# Fitting a nanobody to a DUF4398 domain-containing protein

How do you grip a surface that is partly greasy and partly charged? Our site mixes leucine, valine and methionine with histidine, arginine, lysine and glutamate, spread over helices and loops. Covering hydrocarbon generally pays, while covering a polar group costs it its water.

The target is a DUF4398 domain-containing protein from a Verrucomicrobiota bacterium: MRTTKTTRATVICMVLSGCVALTACKRASDEPRLETKNPKVAASQLEQAFASAPSDVAEQAKAAAQAMQAGEYERAITSLEAVRGQENLTLEQGMAVHSSVVSMEAKLIQAIQAGDPNAKRAYELLKALKRN

We start from this nanobody: QVKLQESGGGLVQPGGSLRLSCASSVPDVIFPYMGWYRQAPGKQRELVAGIFGSWFTIYADSVKGRFTISRDDAKNTVFLQMNSLTTEDTAVYYCNAADVEDEVATQYWGQGTQVTVSS

Modelled complex:
């Protein structure tokens, strides 16, 4: 059970009636990759998923999210390594870490193709993170 | 309709090994998460191991160092290598796959496969 698993039944009812009427009940979400490929969206999800974590972990998740929003991917990856290493991650937290990595990888590949000299270093750090 | 099929369970002696497999019936869908859970008689179902994508793994403390979760290249089959088995590992093992949309996880469960560790 993932997400705010304490609220799933209530959230589902409210999703049908209100706060996500514009988006959440769409059946045509065959492109979730667009959201997972956007580091700013993934950053918001990461911060949200770790909001109730112990304060040192929550601070590292917030630092990673801020770095992702700023396009500072080396710093983001460093903070994610510490967050990834936490034991007993929930499904929502694990998914947020995964989405963060996927979205940054997509941007780094684009940046390397565009000739950004700093993107290659960040990409190597990301690959090292995925190996561990 | 998503269907998950476990295989590889059985009877094994303490110290032995088993390899569980779970295949998704929908090869065009790559779930962001797949995992293994187990339930022993009289106990609640508990996480054993999970894998996000093809690389990010999580494990219950009780199985770290003994069990390894992995995923095939097509990403529709997940494996659990179980080494150094003890009688405490006796349980029904369930495969789980999850997708996440707008803070709500949709989860799918297999029928389970029995693992019995006994002399």
């Amino acid at each position: 059970m993932r997400t705010t698993k304490t609220t799933r039944a209530t959230v589902i009812c409210m999703v049908l009636s209100g706060c996500v009427a514009l988006t959440a009940c769409k059946r045509a979400s065959d492109e979730p990759r667009l959201e997972t490929k956007n580091p700013k969206v993934a950053a918001s999800q990461l911060e949200q998923a770790f909001a109730s974590a112990p304060s040192d972990v929550a601070e590292q998740a917030k630092a990673a999210a801020q770095a992702m929003q700023a396009g500072e991917y080396e710093r983001a990856i460093t903070s994610l390594e510490a967050v990834r290493g936490q034991e007993n991650l929930t499904l929502e937290q694990g998914m947020a870490v995964h989405s963060s990595v996927v979205s940054m990888e997509a941007k780094l590949i684009q940046a390397i193709q565009a000739g950004d000299p700093n993107a290659k270093r960040a990409y190597e750090l990301l690959k090292a993170l995925k190996r561990n | 309709q998503v269907k998950l099929q476990e295989s590889g369970g059985g009877l094994v002696q303490p110290g032995g090994s088993l390899r569980l497999s779970c295949a998704s019936s929908v090869p065009d869908v790559i779930f962001p998460y797949m995992g293994w859970y187990r339930q022993a008689p009289g106990k609640q179902r508990e996480l054993v191991a999970g894998i996000f994508g093809s690389w990010f793994t999580i494990y219950a403390d009780s199985v770290k160092g003994r069990f390894t979760i992995s995923r095939d290249d097509a990403k529709n089959t997940v494996f659990l290598q179980m080494n150094s088995l003890t009688t405490e590992d006796t349980a029904v093992y369930y495969c789980n796959a999850a997708d996440v949309e707008d803070e709500v996880a949709t989860q799918y469960w297999g029928q389970g496969t029995q693992v019995t560790v006994s002399s």

Nothing here is measured in a laboratory: every structure and outcome is computed. Numbering runs sequentially along each chain, rather than by an antibody scheme. Every edit is to the binder, and each design is compared with the working design, the best so far.

## Phenylalanine 52 to methionine

It would seem that phenylalanine 52 to methionine leaves predicted affinity about where it was. This CDR2 ring lies against the target's Leu91, Gly94, Met95 and His98. Methionine keeps all but Leu91 in a shifted pose, so a flexible hydrophobic chain appears an adequate substitute here. We keep phenylalanine.

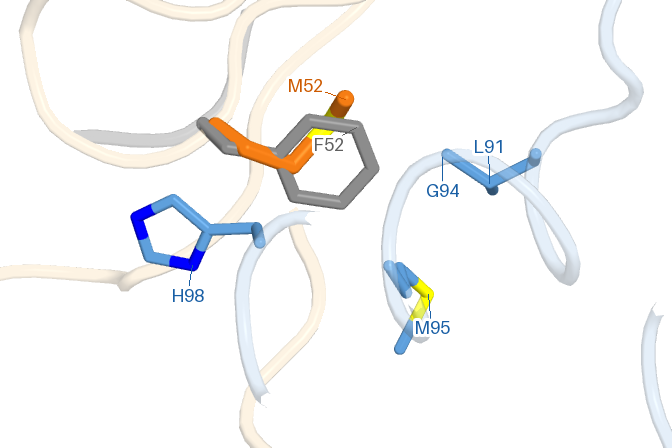
Phenylalanine 52 to methionine near target Leu91, Gly94, Met95 and His98, with the old side chain gray, the new orange and target residues blue. Throughout, dashed lines are the polar contacts of just the one model drawn; the description keeps to bonds found in a majority of the models.

## Glycine 53 to histidine

For the glycine 53 to histidine variant, predicted binding deteriorates. This CDR2 glycine only grazes the target's His98, and histidine yields no reliable pose. Perhaps a ring crowds the spot. Glycine stays.

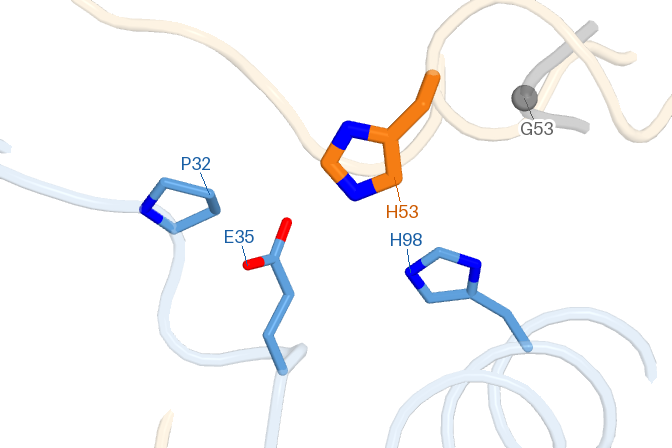
Glycine 53 to histidine, with target Pro32, Glu35 and His98.

## Aspartate 102 to glycine, valine 104 to lysine

In this binder, aspartate 102 to glycine with valine 104 to lysine boosts predicted binding. Neither original CDR3 residue holds a steady contact, and afterward Gly102 merely brushes the target's Glu92. As the pose shifts, binder Trp55 packs against target His98, and binder Gln107 against target Leu91. A less negative or more flexible loop might help, but we cannot divide the credit. Both edits enter the working design.

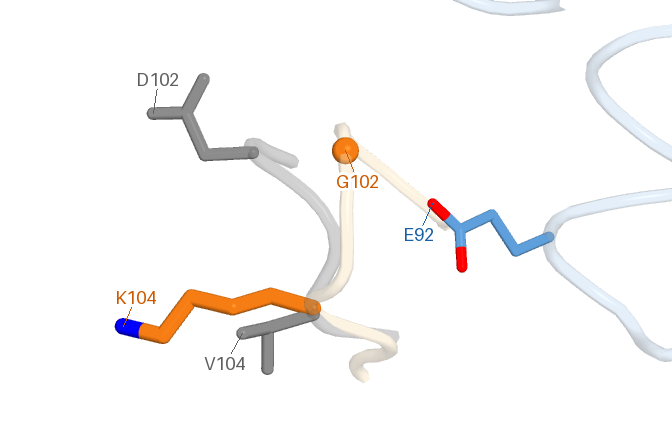
Aspartate 102 to glycine and valine 104 to lysine, with target Glu92.

## Proline 32 to phenylalanine, phenylalanine 56 to methionine

It would seem that proline 32 to phenylalanine with phenylalanine 56 to methionine leaves predicted affinity far lower. The CDR1 proline rests on the target's Met95, and the CDR2 phenylalanine on its Arg84, Leu89, Gly94 and Val97. The variant finds no dependable pose. Either edit could be responsible, and we take neither.

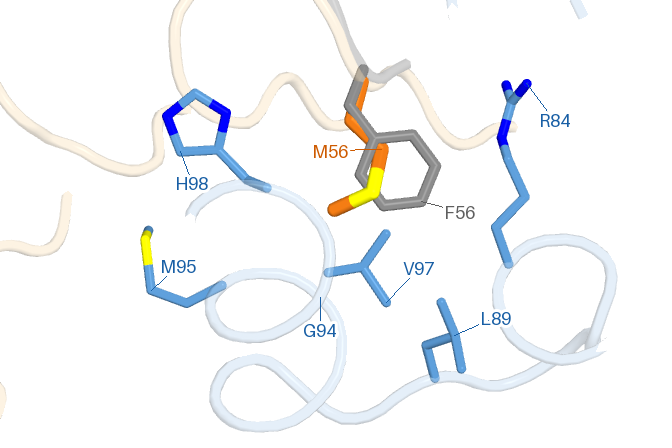
Phenylalanine 56 to methionine, with target Arg84, Leu89, Gly94 and Val97.

## Glycine 102 to leucine

For the glycine 102 to leucine variant, modelled binding weakens. Glycine's faint touch on target Glu92 disappears, and leucine finds no steady partner. The contacts explain little, though the loop may prefer glycine's freedom. Glycine stays.

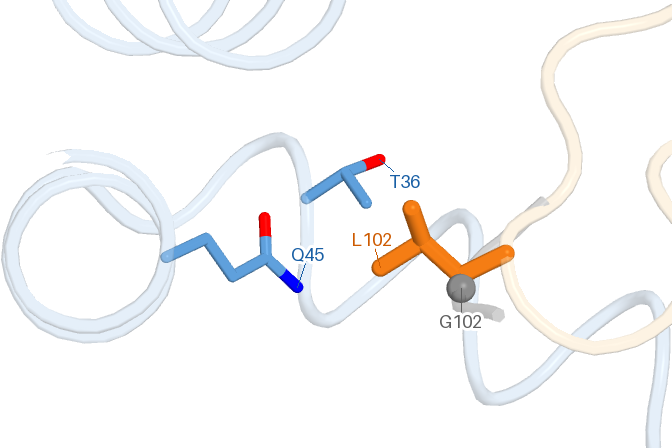
Glycine 102 to leucine, with target Thr36 and Gln45.

## Tryptophan 55 to arginine, phenylalanine 56 to tryptophan

In this binder, tryptophan 55 to arginine with phenylalanine 56 to tryptophan sharply reduces predicted binding. Trp55, in CDR2, hydrogen-bonds to the target's His98 and covers its Val101 and Lys130. Arginine could bring like charges together, and a larger ring at 56 may not fit. With no trustworthy pose to tell us which, we drop both.

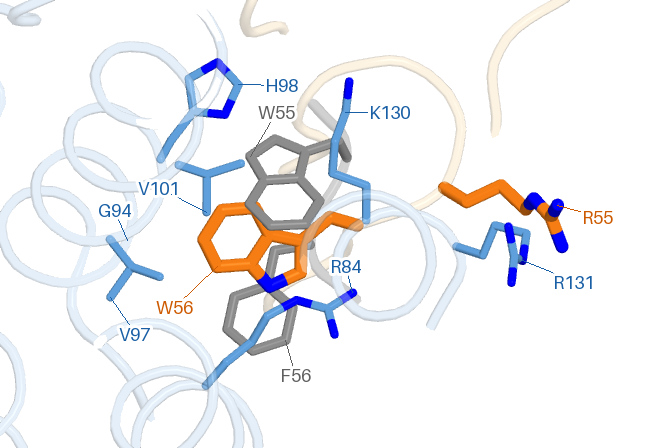
Tryptophan 55 to arginine and phenylalanine 56 to tryptophan, with target Arg84, His98, Val101 and Lys130.

## Glycine 53 to aspartate, alanine 98 to methionine

It would seem that glycine 53 to aspartate with alanine 98 to methionine leaves predicted affinity higher. Where glycine scarcely meets the target's His98, aspartate packs against it and forms a hydrogen bond. In CDR3, alanine just skims target Leu91, whereas methionine reaches target Leu34 and Met95. Each pairing makes chemical sense, but the edits arrive together and in a different pose. We carry both forward.

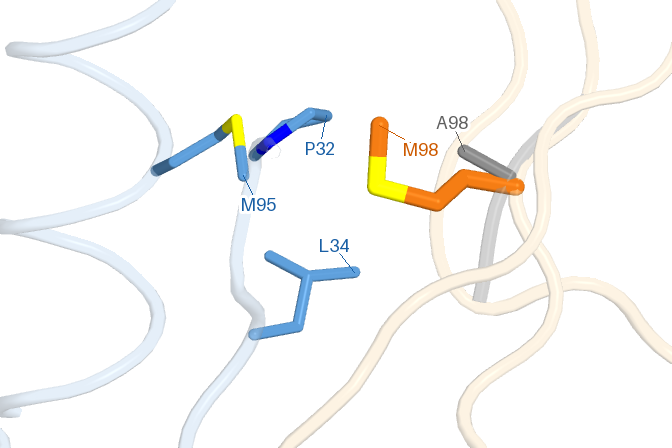
Alanine 98 to methionine, with target Pro32, Leu34 and Met95.

## Phenylalanine 52 to lysine

For the phenylalanine 52 to lysine variant, predicted binding deteriorates severely. The ring now sits among the target's Leu34, Gly94, Met95 and His98, and lysine gives no credible pose. Since methionine is tolerated earlier, burying a charge is the likely problem. Phenylalanine stays.

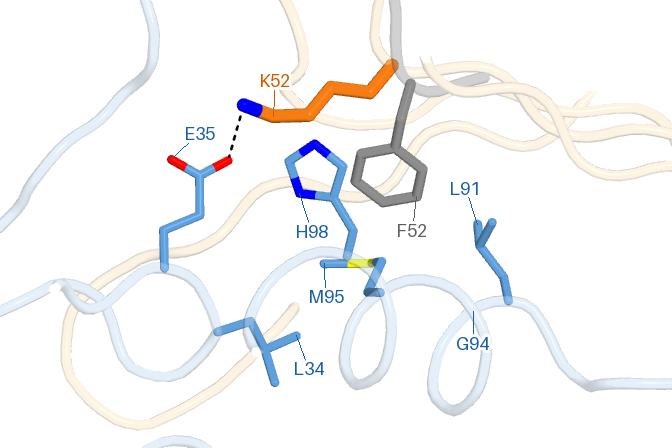
Phenylalanine 52 to lysine, with target Leu34, Gly94, Met95 and His98.

## Tyrosine 33 to histidine

In this binder, tyrosine 33 to histidine greatly reduces predicted binding. The CDR1 tyrosine leans on the target's Leu91, and without it no pose is convincing. A smaller, more polar ring probably covers leucine poorly. We keep tyrosine.

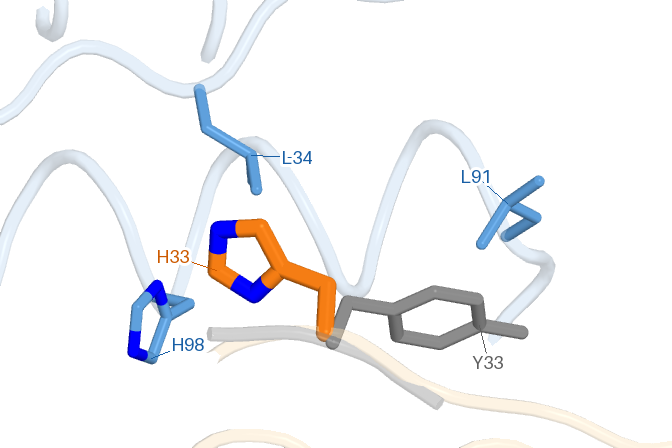
Tyrosine 33 to histidine, with target Leu34, Leu91 and His98.

## Phenylalanine 56 to tyrosine

It would seem that phenylalanine 56 to tyrosine leaves predicted affinity much lower. Tyrosine keeps the target's Arg84, Gly94 and Val97 but trades Leu89 for His98. The pose shifts, binder Pro32 and Phe52 lose target Leu34, and binder Asp61 nears the like-charged target Glu87. We add only a hydroxyl, so this spot apparently lacks room or a partner for it. We decline the edit.

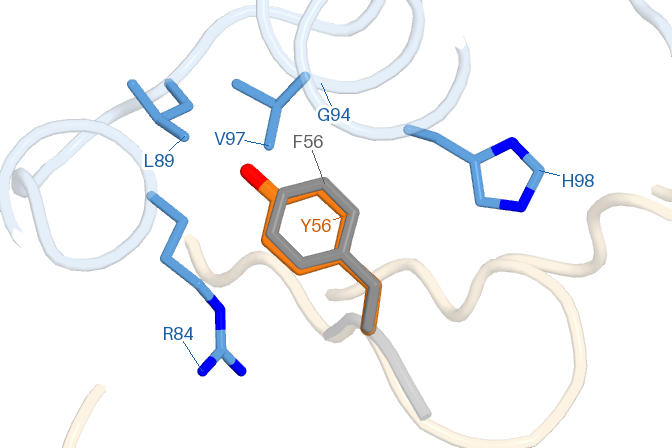
Phenylalanine 56 to tyrosine, with target Arg84, Leu89, Gly94, Val97 and His98.

## Phenylalanine 56 to methionine

For the phenylalanine 56 to methionine variant, predicted binding improves. Methionine gives up the target's Arg84 and Leu89, keeps Gly94 and Val97, and adds His98. Next door, binder Trp55 gains a backbone hydrogen bond with target Arg84. A pliable nonpolar chain may let the loop settle better. This also casts suspicion on the proline edit in the earlier pair, although the background differs. Met56 joins the working design.

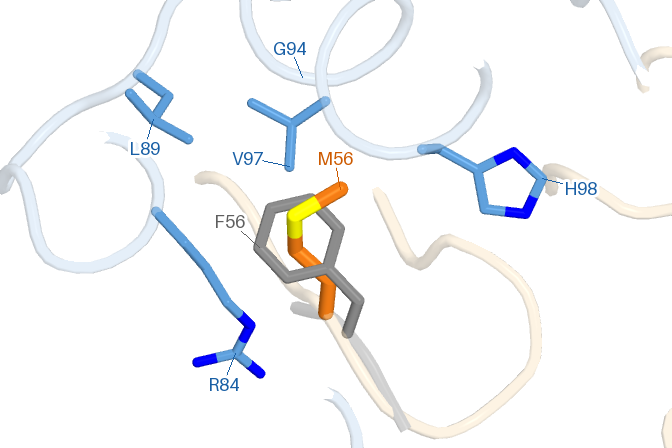
Phenylalanine 56 to methionine, with target Arg84, Leu89, Gly94, Val97 and His98.

## Phenylalanine 52 to leucine, isoleucine 58 to valine

In this binder, phenylalanine 52 to leucine with isoleucine 58 to valine reduces predicted binding. Leucine holds the target's Met95 and His98 but loses Leu34 and Gly94. Valine, also in CDR2, retains isoleucine's contacts with target Leu89 and Leu91. Shorter reach at 52 is plausible as a cause, though not isolated. We keep neither.

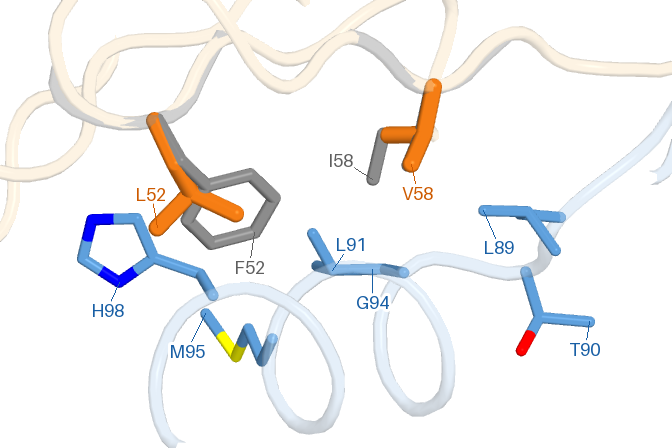
Phenylalanine 52 to leucine and isoleucine 58 to valine, with target Leu89, Leu91, Met95 and His98.

## Tryptophan 55 to tyrosine, isoleucine 58 to methionine

It would seem that tryptophan 55 to tyrosine with isoleucine 58 to methionine leaves predicted affinity far lower. Tryptophan spans the target's Arg84, His98, Val101 and Lys130, while isoleucine covers its Leu89 and Leu91. No reliable pose emerges, perhaps from losing the broad ring, the branched chain, or both. We set the pair aside.

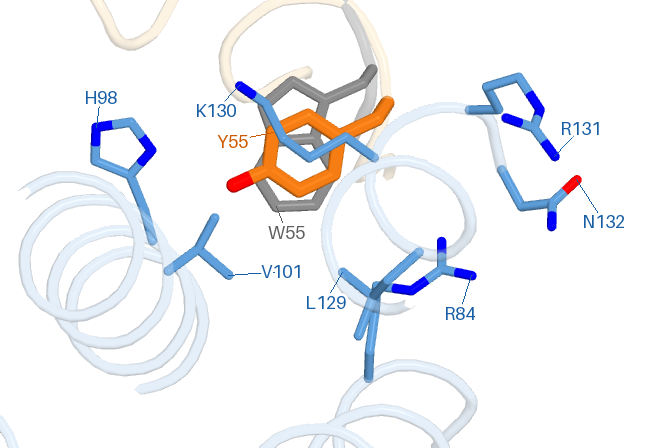
Tryptophan 55 to tyrosine, with target Arg84, His98, Val101 and Lys130.

## Methionine 56 to threonine, glutamate 103 to glutamine

For the methionine 56 to threonine, glutamate 103 to glutamine variant, predicted binding falls steeply, with no dependable pose. Threonine is probably too short and polar to replace methionine against the target's Gly94, Val97 and His98. But Glu103, in CDR3, has a backbone hydrogen bond with target Arg33, and its charge may matter too. Both edits are dropped.

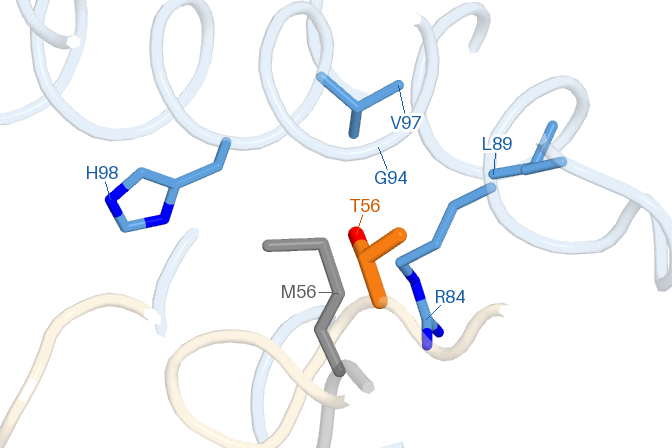
Methionine 56 to threonine, with target Gly94, Val97 and His98.

## Lysine 104 to valine

In this binder, returning lysine 104 to valine reduces predicted binding. Lysine hardly touches the target's Arg33, and valine has no steady contact. Yet binder Glu103 loses its backbone hydrogen bond with that arginine, so lysine may help indirectly, by positioning the loop. It stays.

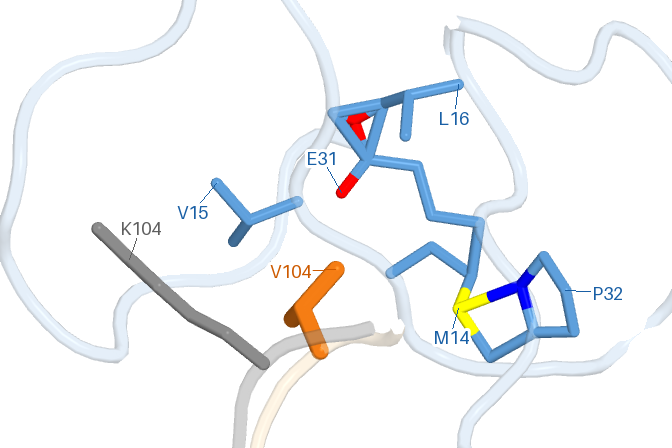
Lysine 104 to valine, with target Glu31 and Pro32.

## Phenylalanine 52 to leucine, glycine 102 to tyrosine

It would seem that phenylalanine 52 to leucine with glycine 102 to tyrosine leaves predicted affinity much lower. Leucine again misses the target's Leu34 and Gly94. Tyrosine reaches target Thr36, where glycine has no steady partner, but the whole pose changes. A new contact evidently need not mean a better interface. We adopt neither.

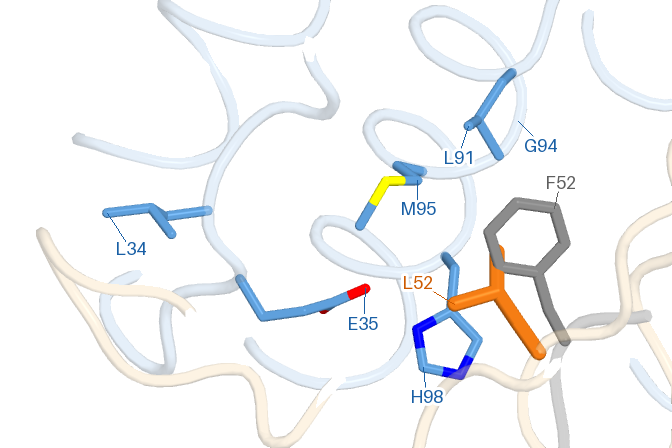
Phenylalanine 52 to leucine, with target Leu34, Gly94, Met95 and His98.

## Phenylalanine 52 to histidine, aspartate 53 to tyrosine

For the phenylalanine 52 to histidine, aspartate 53 to tyrosine variant, predicted binding deteriorates badly, and no pose is convincing. We put a polar ring where phenylalanine meets the target's Leu34 and Met95, and a bulky one where aspartate bonds to its His98. Either could be costly, and both are left behind.

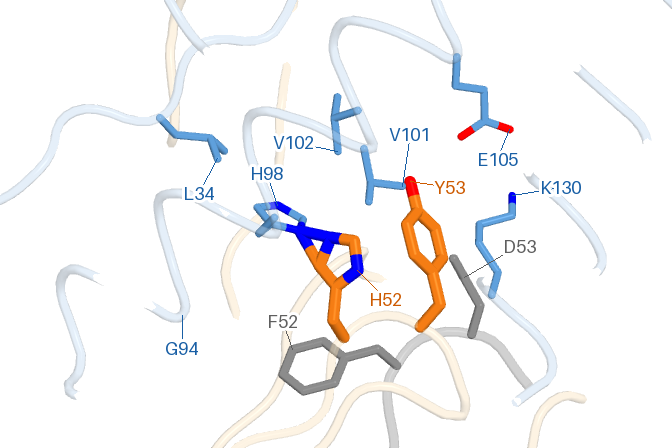
Phenylalanine 52 to histidine and aspartate 53 to tyrosine, with target Leu34, Gly94 and His98.

## Aspartate 53 to serine, methionine 56 to glycine

In this binder, aspartate 53 to serine with methionine 56 to glycine strongly reduces predicted binding. Serine only brushes the target's His98, and glycine loses methionine's packing altogether. Binder Ser54 picks up a hydrogen bond to His98, but binder Trp55 slips off target Val101 and Lys130. The trimmed loop seems to lose its seating, so the working design stands.

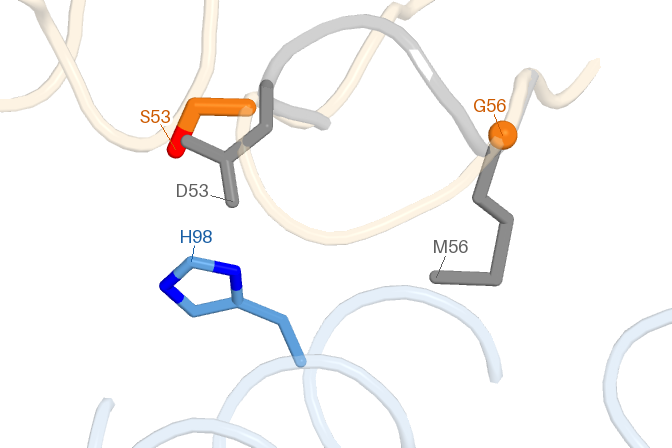
Aspartate 53 to serine and methionine 56 to glycine, with target His98.

## What this target wants

Our best design carries Asp53, Met56, Met98, Gly102 and Lys104. It is predicted to bind far better than the start, with a confidently modelled interface.

Its sequence is: QVKLQESGGGLVQPGGSLRLSCASSVPDVIFPYMGWYRQAPGKQRELVAGIFDSWMTIYADSVKGRFTISRDDAKNTVFLQMNSLTTEDTAVYYCNAMDVEGEKATQYWGQGTQVTVSS

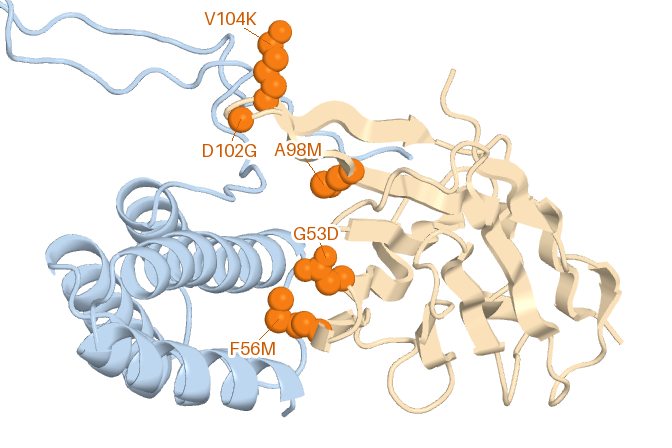
The final complex, target pale blue and binder pale orange, with side chains that differ from the start as orange spheres.

The predictions favor a largely hydrophobic CDR2 laid along the target helix from Gly94 to Val101. They favor a long or broad nonpolar side chain at binder position 52, methionine at 56, and tyrosine at 33 against target Leu91. With less certainty, since these are only edited in pairs, they favor binder Trp55 reaching target Lys130, Ile58 over the target's leucines, Asp53 bonding to target His98, and Met98 on target Met95. In CDR3, they prefer glycine at 102 and lysine at 104, despite little direct contact.

What the predictions discourage is a buried charge at binder position 52, a hydroxyl on the ring at 56, histidine at 33, and bulky side chains at 53 or 102.